# Fitting a Minibinder to a Bacterial Phosphotyrosine Phosphatase Domain

The surface this binder covers is made almost entirely of loops. It lies on a bacterial phosphotyrosine protein phosphatase I domain-containing protein, and it combines a stretch of hydrophobic side chains with polar and charged neighbours. The binder is a 71-residue protein built around three helices.

Target sequence: MKKYNKVIFVCNGNTCRSPMAATIFSSVKNDDKLLVASRGMVVLFDEPYNPKAVAVCAAHDMIMPNNPATQISADDFGNDTLVLTMSDAQKNKIYAEFDNAINVYTLAEYAGRPEDYEVMDPCGKGIDEYKKCFDGLYELVTGAVAKMN

Starting binder: MTNEEKAEIIIDLVRDDPDLARDALGRIIRAARIPGGFSPEMIALMDDYLRIARERSPEAARMIDEVEANQ

Here is the predicted structure of the unmutated complex.
Amino acid sequence: MKKYNKVIFVCNGNTCRSPMAATIFSSVKNDDKLLVASRGMVVLFDEPYNPKAVAVCAAHDMIMPNNPATQISADDFGNDTLVLTMSDAQKNKIYAEFDNAINVYTLAEYAGRPEDYEVMDPCGKGIDEYKKCFDGLYELVTGAVAKMN
Amino acid sequence: MTNEEKAEIIIDLVRDDPDLARDALGRIIRAARIPGGFSPEMIALMDDYLRIARERSPEAARMIDEVEANQ
């Protein structure tokens, strides 16, 4: 079985879904040497992660790191790096834009769901939508951890 | 990255991937309106490169206006 030393979660802006996914992954992974990061497809500002995403993770005793939103780049791909997107459109765009893209899957397909299953975007919505997003990500991320073991 | 380069990213997105452009613009415009969201310095930067994008692209100007009206 292929072993990865880094996992990168990708959403559009890297302020909501992918930071929550990375935070959950860090909490539930079994390998302390496994590096975790998150990226955005388009990051116009190095803005902080969304406070509602931070708050929902904190309510589950999961501390989101204080990193700025970061755009995905060619340096993020490698044989030992797994890249998990929130949607099929993100995966397809990565392969179209980066000649060196490798090991890119949707989080859903990697966790055993249909490839076109899209993780709901809570951005611009209330705390209840962030809680629902967290719950869905928790299920998918725990499935991804199980597959990697 | 200069403000002109950032404005060209917006213009290219509006032309090539309008759904992603609306999403990205919505995030920053919404963040600028939330108390404690953007610093005054970040708001000034955002205003500057949105102004440049409007000047250089009527399509970007229309989308920025649309997004601002819907926030």

On the target, one loop runs from the hydrophobic M41, V42, V43, L44 and F45 into the acidic D46 and E47. Other loops contribute N12 and G13, and D121, C123 and G124, while a helix supplies K93.

All structures and binding outcomes here are computed predictions, with no measured affinities behind them. Each mutant is compared with the parent sequence, meaning the best design up to that point. Substitutions always refer to the binder.

## Mutant 1: I34->R, M42->R and L45->E

In the starting binder, loop residue I34 has no stable contact with the target. On helix 3, M42 rests against the target's F45 and E47, and L45 only grazes F45.

Together, the substitutions are expected to help greatly, and this mutant becomes the parent sequence. R34 meets the target's P51, R42 hydrogen-bonds to the backbone of target F45 and D46, and E45 makes no lasting contact. The binder's K6 and I9 also reach target F45, while its F38 and M46 let go. No single substitution can take the credit.

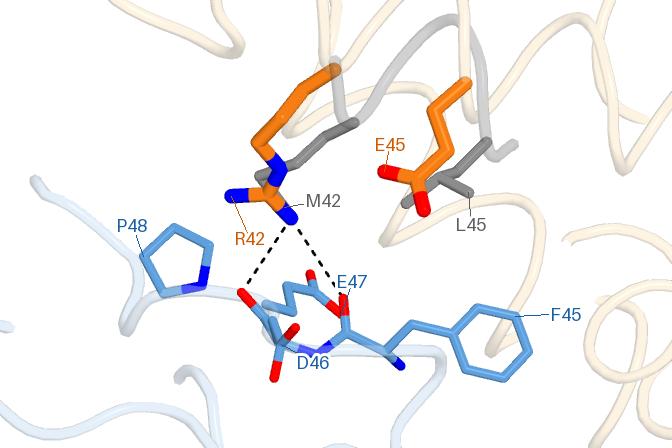
M42->R and L45->E near target F45, D46, E47 and P48, with old side chains gray, new ones orange and target residues blue. The close-ups each come from a single predicted structure, whose polar contacts are dashed; some don't hold up in repeat predictions, and the text doesn't count them.

## Mutant 2: R27->H

From helix 2, R27 touches the target's G13 and C123, hydrogen-bonds to the backbone of V42 and forms a salt bridge with E47.

Histidine is expected to hurt badly, so the parent sequence stands. H27 retains only the contact with target C123. Shorter and usually uncharged, it probably cannot replace arginine's long reach and positively charged, hydrogen-bonding tip.

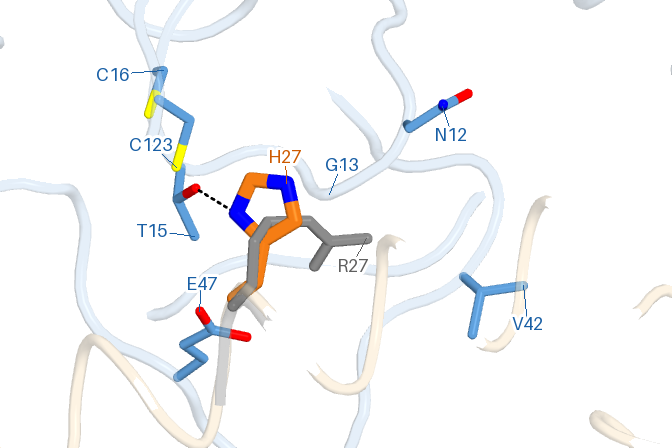
R27->H among target residues including G13, V42, E47 and C123.

## Mutant 3: M46->V

The binder's M46, on helix 3, has no persistent target contact in the parent sequence.

This substitution is expected to hurt and is dropped. V46 does touch the target's F45, but binder I9 moves from F45 to L44, and binder A24 and R34 lose contacts. Valine, branched close to the backbone, suits helices less well than methionine and may disturb the binder's own packing.

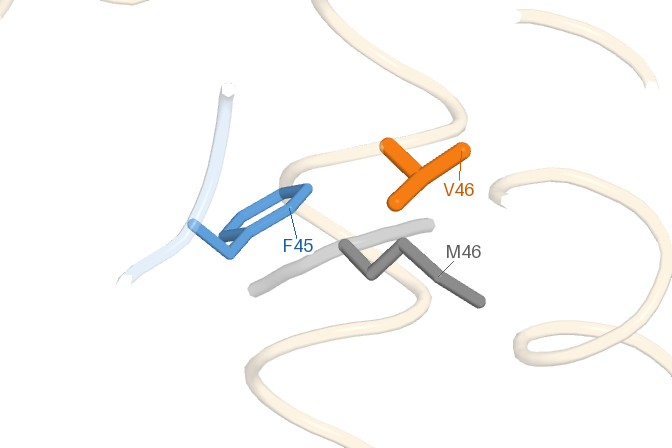
M46->V beside target F45.

## Mutant 4: I9->F and R30->I

I9 on helix 1 leans against the target's F45, and R30 on helix 2 lies over the target's G124.

The pair is expected to hurt severely and is discarded. F9 sits against target V42 and L44 instead, while I30 still touches G124. Binder K6, I10 and R27 lose their contacts with target F45, L44 and G13, respectively. The larger ring may displace helix 1, although the loss of arginine could matter as well.

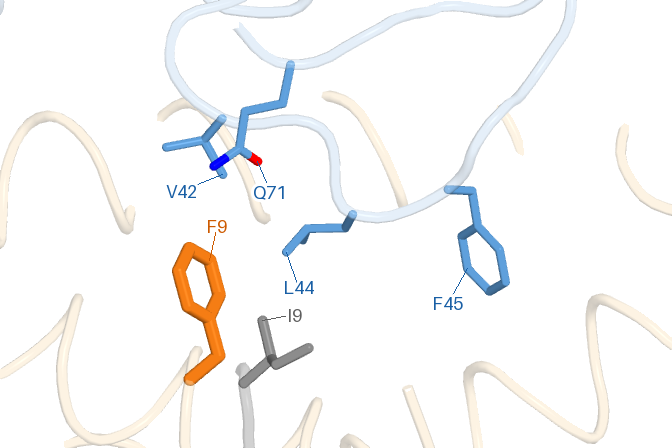
I9->F near target V42, L44, F45 and Q71.

## Mutant 5: A31->L

The small side chain of A31, on helix 2, sits against the target's E47.

Leucine here is expected to hurt a great deal, and alanine stays. The mutant cannot be placed reliably on the target, so there are no new contacts to interpret. A plausible explanation is that the space beside the target's acidic side chain is too tight for a bulky hydrophobic group.

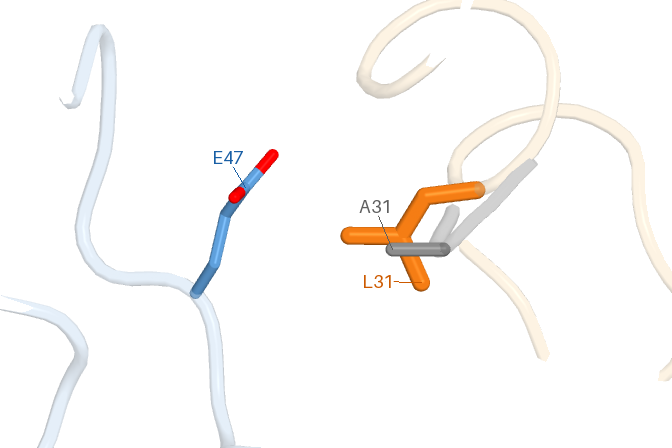
A31->L next to target E47.

## Mutant 6: R27->W

Tryptophan takes the place of the arginine that links the target's G13, V42, E47 and C123.

It is expected to hurt sharply and is not kept. No dependable bound arrangement emerges. Although tryptophan is large and can donate a hydrogen bond, its rigid, neutral ring seems a poor stand-in for a flexible cation.

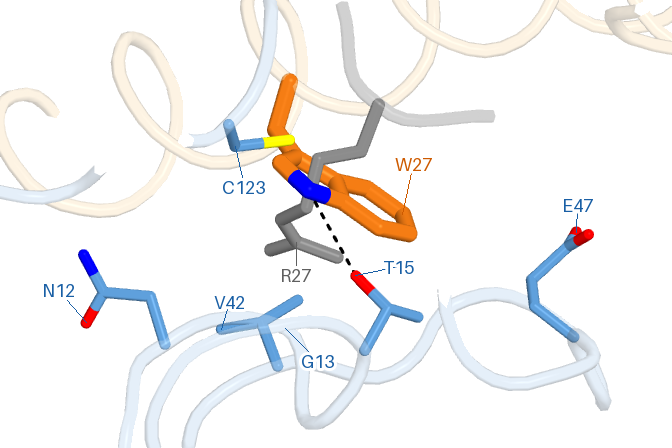
R27->W near target N12, G13, V42, E47 and C123.

## Mutant 7: R27->V

The same arginine, with its hydrogen bond to the target's V42 backbone and its salt bridge to E47, now becomes valine.

This too is expected to hurt greatly, and R27 remains. Again the binder's position is uncertain. Small, medium and large replacements all fare poorly, which suggests that arginine's combination of length, charge and hydrogen bonding matters more than bulk.

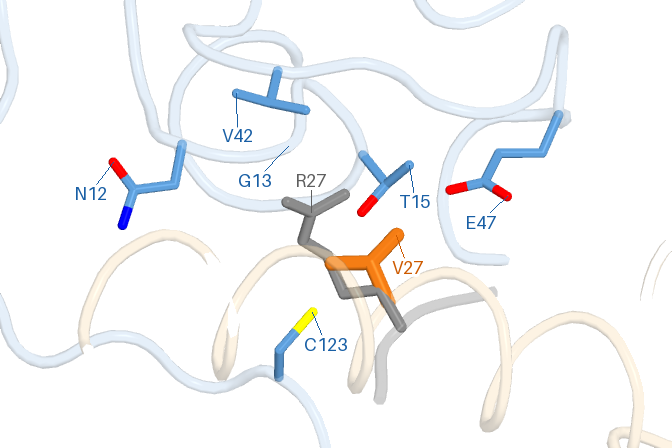
R27->V with target N12, G13, V42, E47 and C123.

## Mutant 8: I43->V and Y49->F

Both residues belong to the binder's helix 3. I43 has no regular contact with the target, whereas Y49 rests on the target's F45.

The combination is expected to help, and both substitutions enter the parent sequence. Binder V43 stays off the interface, but F49 covers target L44 as well as F45. Binder K6 gains a hydrogen bond to the L44 backbone and D23 one to target N12, although I9, A24 and R34 lose contacts. Removing the hydroxyl may suit this hydrophobic patch, but an indirect contribution from the valine cannot be excluded.

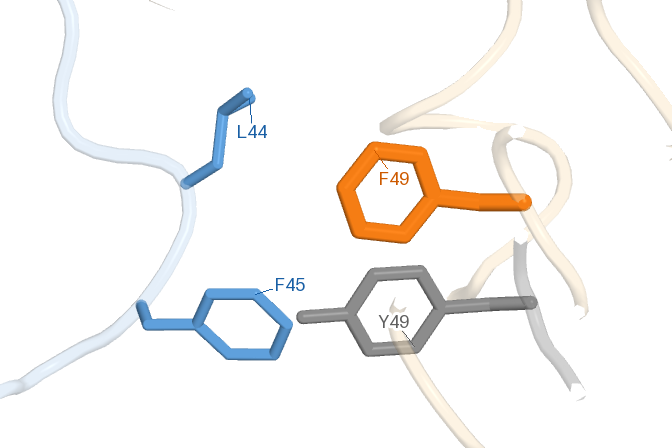
Y49->F beside target L44 and F45.

## Mutant 9: R42->M

In the current parent sequence, R42 touches the target's F45 and forms a salt bridge with its D46.

Restoring methionine is expected to help, and the substitution is carried forward. M42 keeps the contact with target F45 and gives up the salt bridge. An exposed ion pair competes with water, so nonpolar cover for the ring may be worth more. The result also hints that mutant 1 owed its gain to the other substitutions.

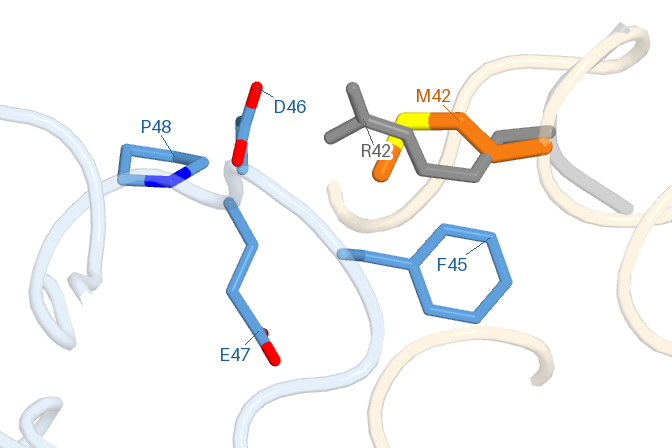
R42->M near target F45, D46, E47 and P48.

## Mutant 10: D23->E

D23 on helix 2 touches and hydrogen-bonds to the target's N12, while lying near the similarly charged D121.

The longer acid is expected to hurt, so aspartate is retained. E23 still touches target N12 and remains close to D121, but the hydrogen bond is gone. The extra methylene probably spoils the bonding geometry without relieving the repulsion.

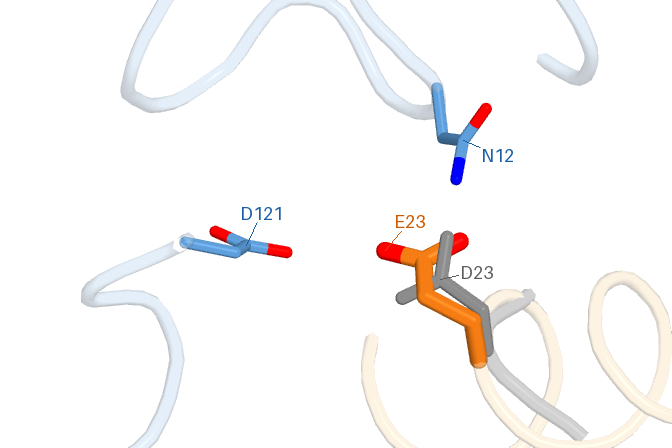
D23->E with target N12 and D121.

## Mutant 11: E45->Q

The binder's E45, on helix 3, now lies against the target's F45.

Glutamine is expected to make little difference, and the parent sequence is unchanged. Q45 only brushes the ring, and small gains and losses occur elsewhere. The negative charge at this position appears dispensable.

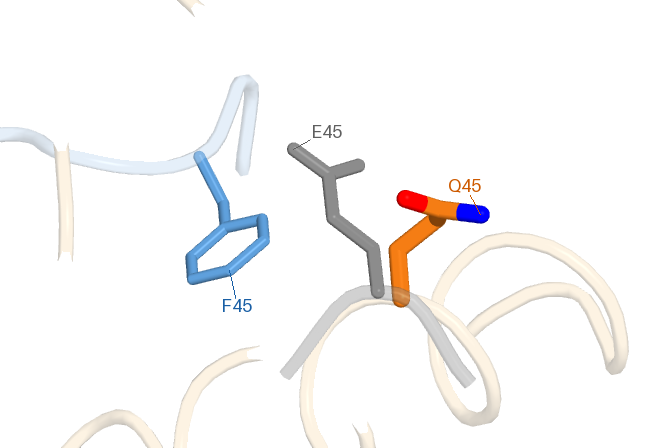
E45->Q beside target F45.

## Mutant 12: I9->S and F38->Y

I9 now contacts the target's L44. F38, in the loop before helix 3, lies against the target's F45 and E47.

These substitutions are expected to hurt substantially, and neither is kept. S9 loses touch with the target, Y38 preserves the phenylalanine's contacts, and binder R27 loses its hydrogen bond to the target's V42 backbone. Reduced hydrophobic cover from serine is a likely cause, though the added tyrosine hydroxyl may share the blame.

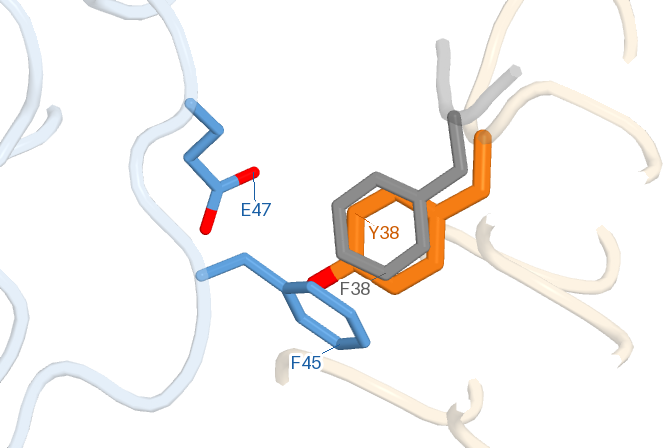
F38->Y near target F45 and E47.

## Mutant 13: F38->E

Here only F38 changes, exchanging the ring that meets the target's F45 and E47 for an acid.

Glutamate is expected to hurt and is set aside. E38 brings a negative charge close to target E47, and binder I28, E45 and F49 all lose contact with target F45. Repulsion and the missing ring probably loosen this side of the interface.

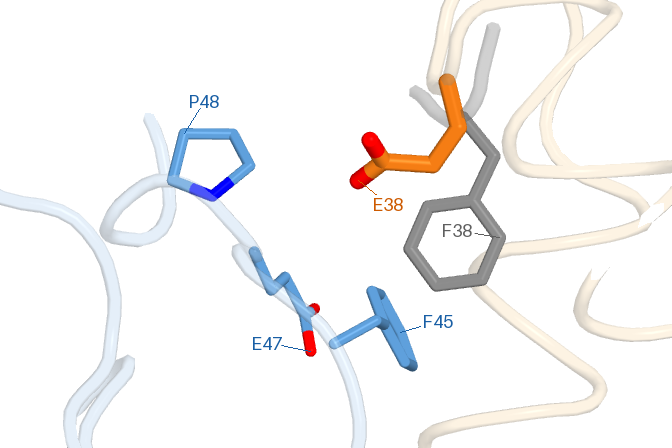
F38->E near target F45, E47 and P48.

## Mutant 14: M42->W

The binder's M42 contacts the target only at F45.

Tryptophan is expected to help, giving a new parent sequence. W42 extends across target F45, D46 and E47. Its broad ring presumably covers more of the loop than methionine can. The progression from arginine to methionine to tryptophan suggests that this position benefits more from nonpolar surface than from charge pairing.

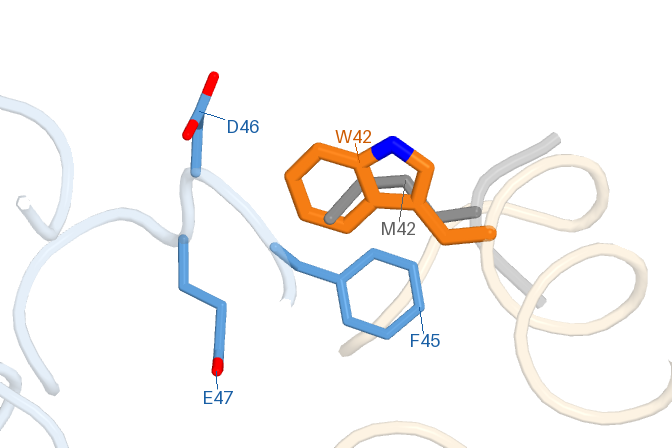
M42->W against target F45, D46 and E47.

## Mutant 15: M1->W, I28->R and F38->T

The binder's terminal M1 skims the target's V43 and L44. I28 on helix 2 touches target F45, and F38 meets both F45 and E47.

The set is expected to hurt heavily and is rejected. W1 contacts target Q71, R28 remains against F45, and T38 no longer holds the target. Binder R27, W42 and M46 also lose contacts. Removing the ring fits the lesson of mutant 13, but placing a charge beside target F45 may add to the cost.

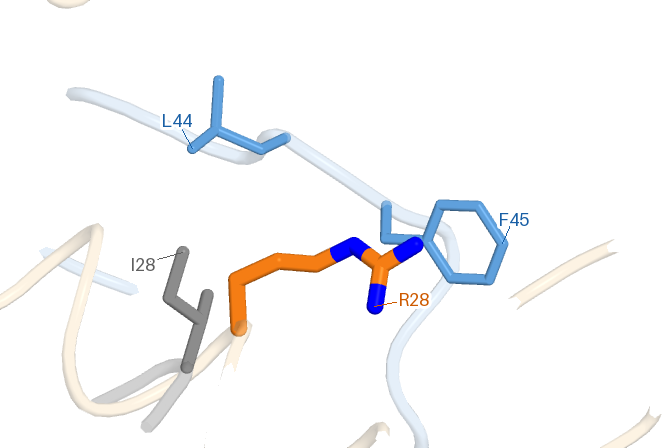
I28->R near target L44 and F45.

## Mutant 16: L20->K and E45->D

L20 on helix 2 nestles among the target's N12, M41, V42 and K93. The binder's E45 touches target F45.

A large predicted penalty follows: the pair is expected to hurt, and the parent sequence stays. The mutant has no trustworthy bound position. Lysine would put a positive charge into a partly hydrophobic site beside target K93, making it the likelier culprit, although aspartate could also weaken helix 3.

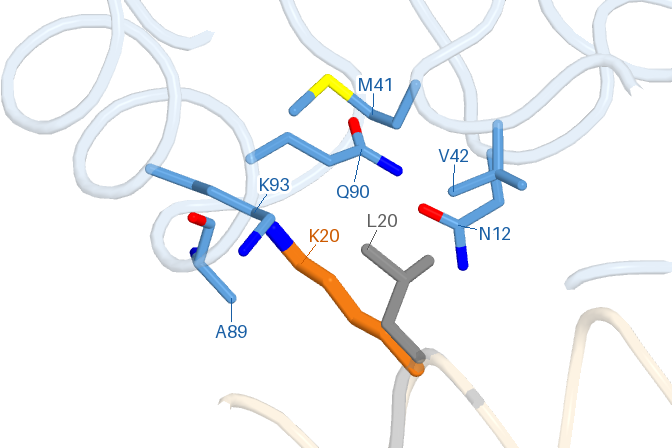
L20->K, laid onto the earlier design's pose, near target N12, M41, V42 and K93.

## Mutant 17: L13->E

L13 on helix 1 makes a hydrophobic contact with the target's V42.

This single substitution is expected to hurt greatly, so leucine stays. E13 forms a salt bridge with target K93 but also approaches the target's acidic E97, and binder F38 slips off target F45 and E47. The ion pair apparently cannot repay the lost hydrophobic contact and the nearby like charge.

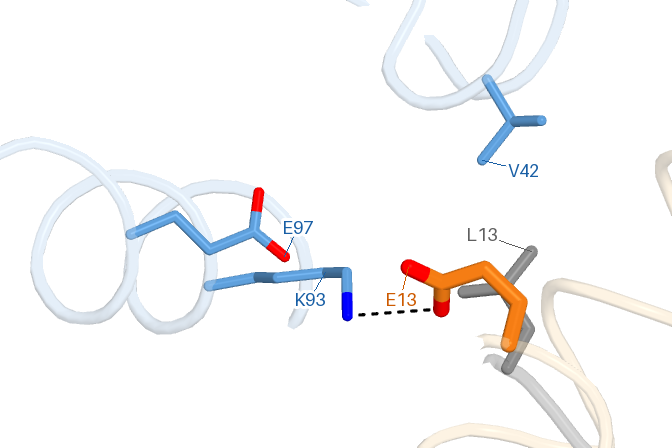
L13->E with target V42, K93 and E97.

## Mutant 18: I9->Y and L20->N

I9 rests against the target's L44, while L20 fills the space between target N12, M41, V42 and K93.

Changing both is expected to hurt badly, and the mutant is discarded. Y9 touches target V42 and L44 and hydrogen-bonds to Q71, but binder K6 and F49 lose contact with L44. N20 only skims target N12, M41 and V42. Crowding by tyrosine and poor filling by asparagine are both plausible causes.

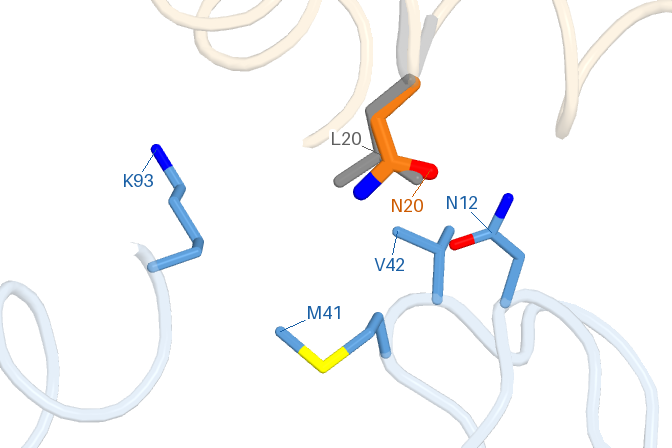
L20->N among target N12, M41, V42 and K93.

## Mutant 19: D23->T and A31->Y

D23 hydrogen-bonds to the target's N12, and A31 now just brushes the target's E47.

The two substitutions are expected to hurt severely and are not adopted. T23 hardly reaches target N12, while Y31 hydrogen-bonds to target N50. Binder R27 gains a salt bridge with target E47 but leaves N12 and G13. Either substitution could be responsible, since mutants 5 and 10 show that both positions are sensitive.

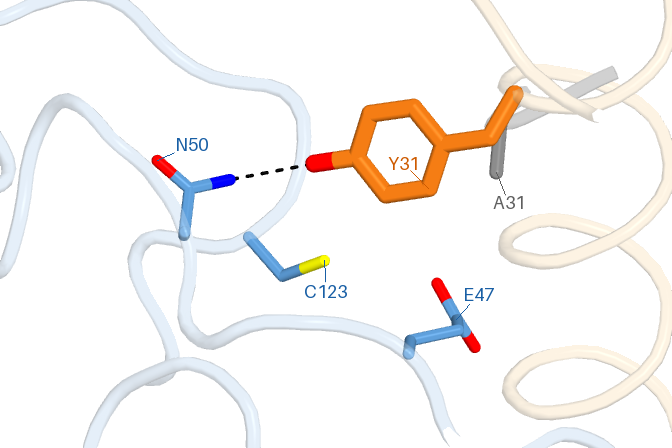
A31->Y near target E47, N50 and C123.

## What this target wants from a binder

The best design is mutant 14, which differs from the start by I34->R, M42->W, I43->V, L45->E and Y49->F. It is predicted to bind far better than the starting binder, and its interface is modelled with confidence.

Best binder: MTNEEKAEIIIDLVRDDPDLARDALGRIIRAARRPGGFSPEWVAEMDDFLRIARERSPEAARMIDEVEANQ

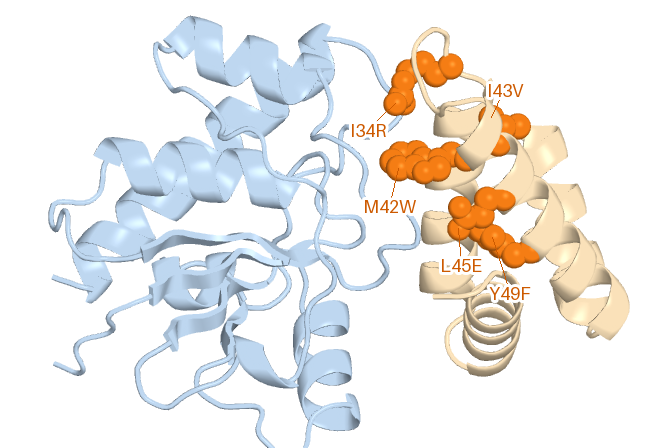
The whole final complex, with the target pale blue, the binder pale orange and side chains that differ from the start shown as orange spheres.

The predictions favor hydrophobic cover along the target's V42, L44 and F45. Binder L13 and L20 meet V42, I9 and F49 meet L44, and the aromatic F38, W42 and F49 gather around F45 with I28 and M46. The evidence is clearest at binder positions 13, 38 and 42, which are each varied alone. Positions 9, 20, 28 and 49 change only alongside others, so their preferences are less certain.

The predictions also favor precise polar contacts from helix 2: arginine at position 27, reaching the target's V42 backbone, and aspartate at 23, bonding to target N12. The best design additionally pairs binder D17 with target K93 and binder K6 with the target's L44 backbone, though neither binder residue is varied. Binder position 45 accepts glutamate or glutamine.

The substitutions to avoid are replacements for R27, bulky side chains at position 31, valine at 46, and acids at 13 or 38. On this surface, a new salt bridge or hydrogen bond is a poor guide to predicted binding when it comes at the expense of hydrophobic packing.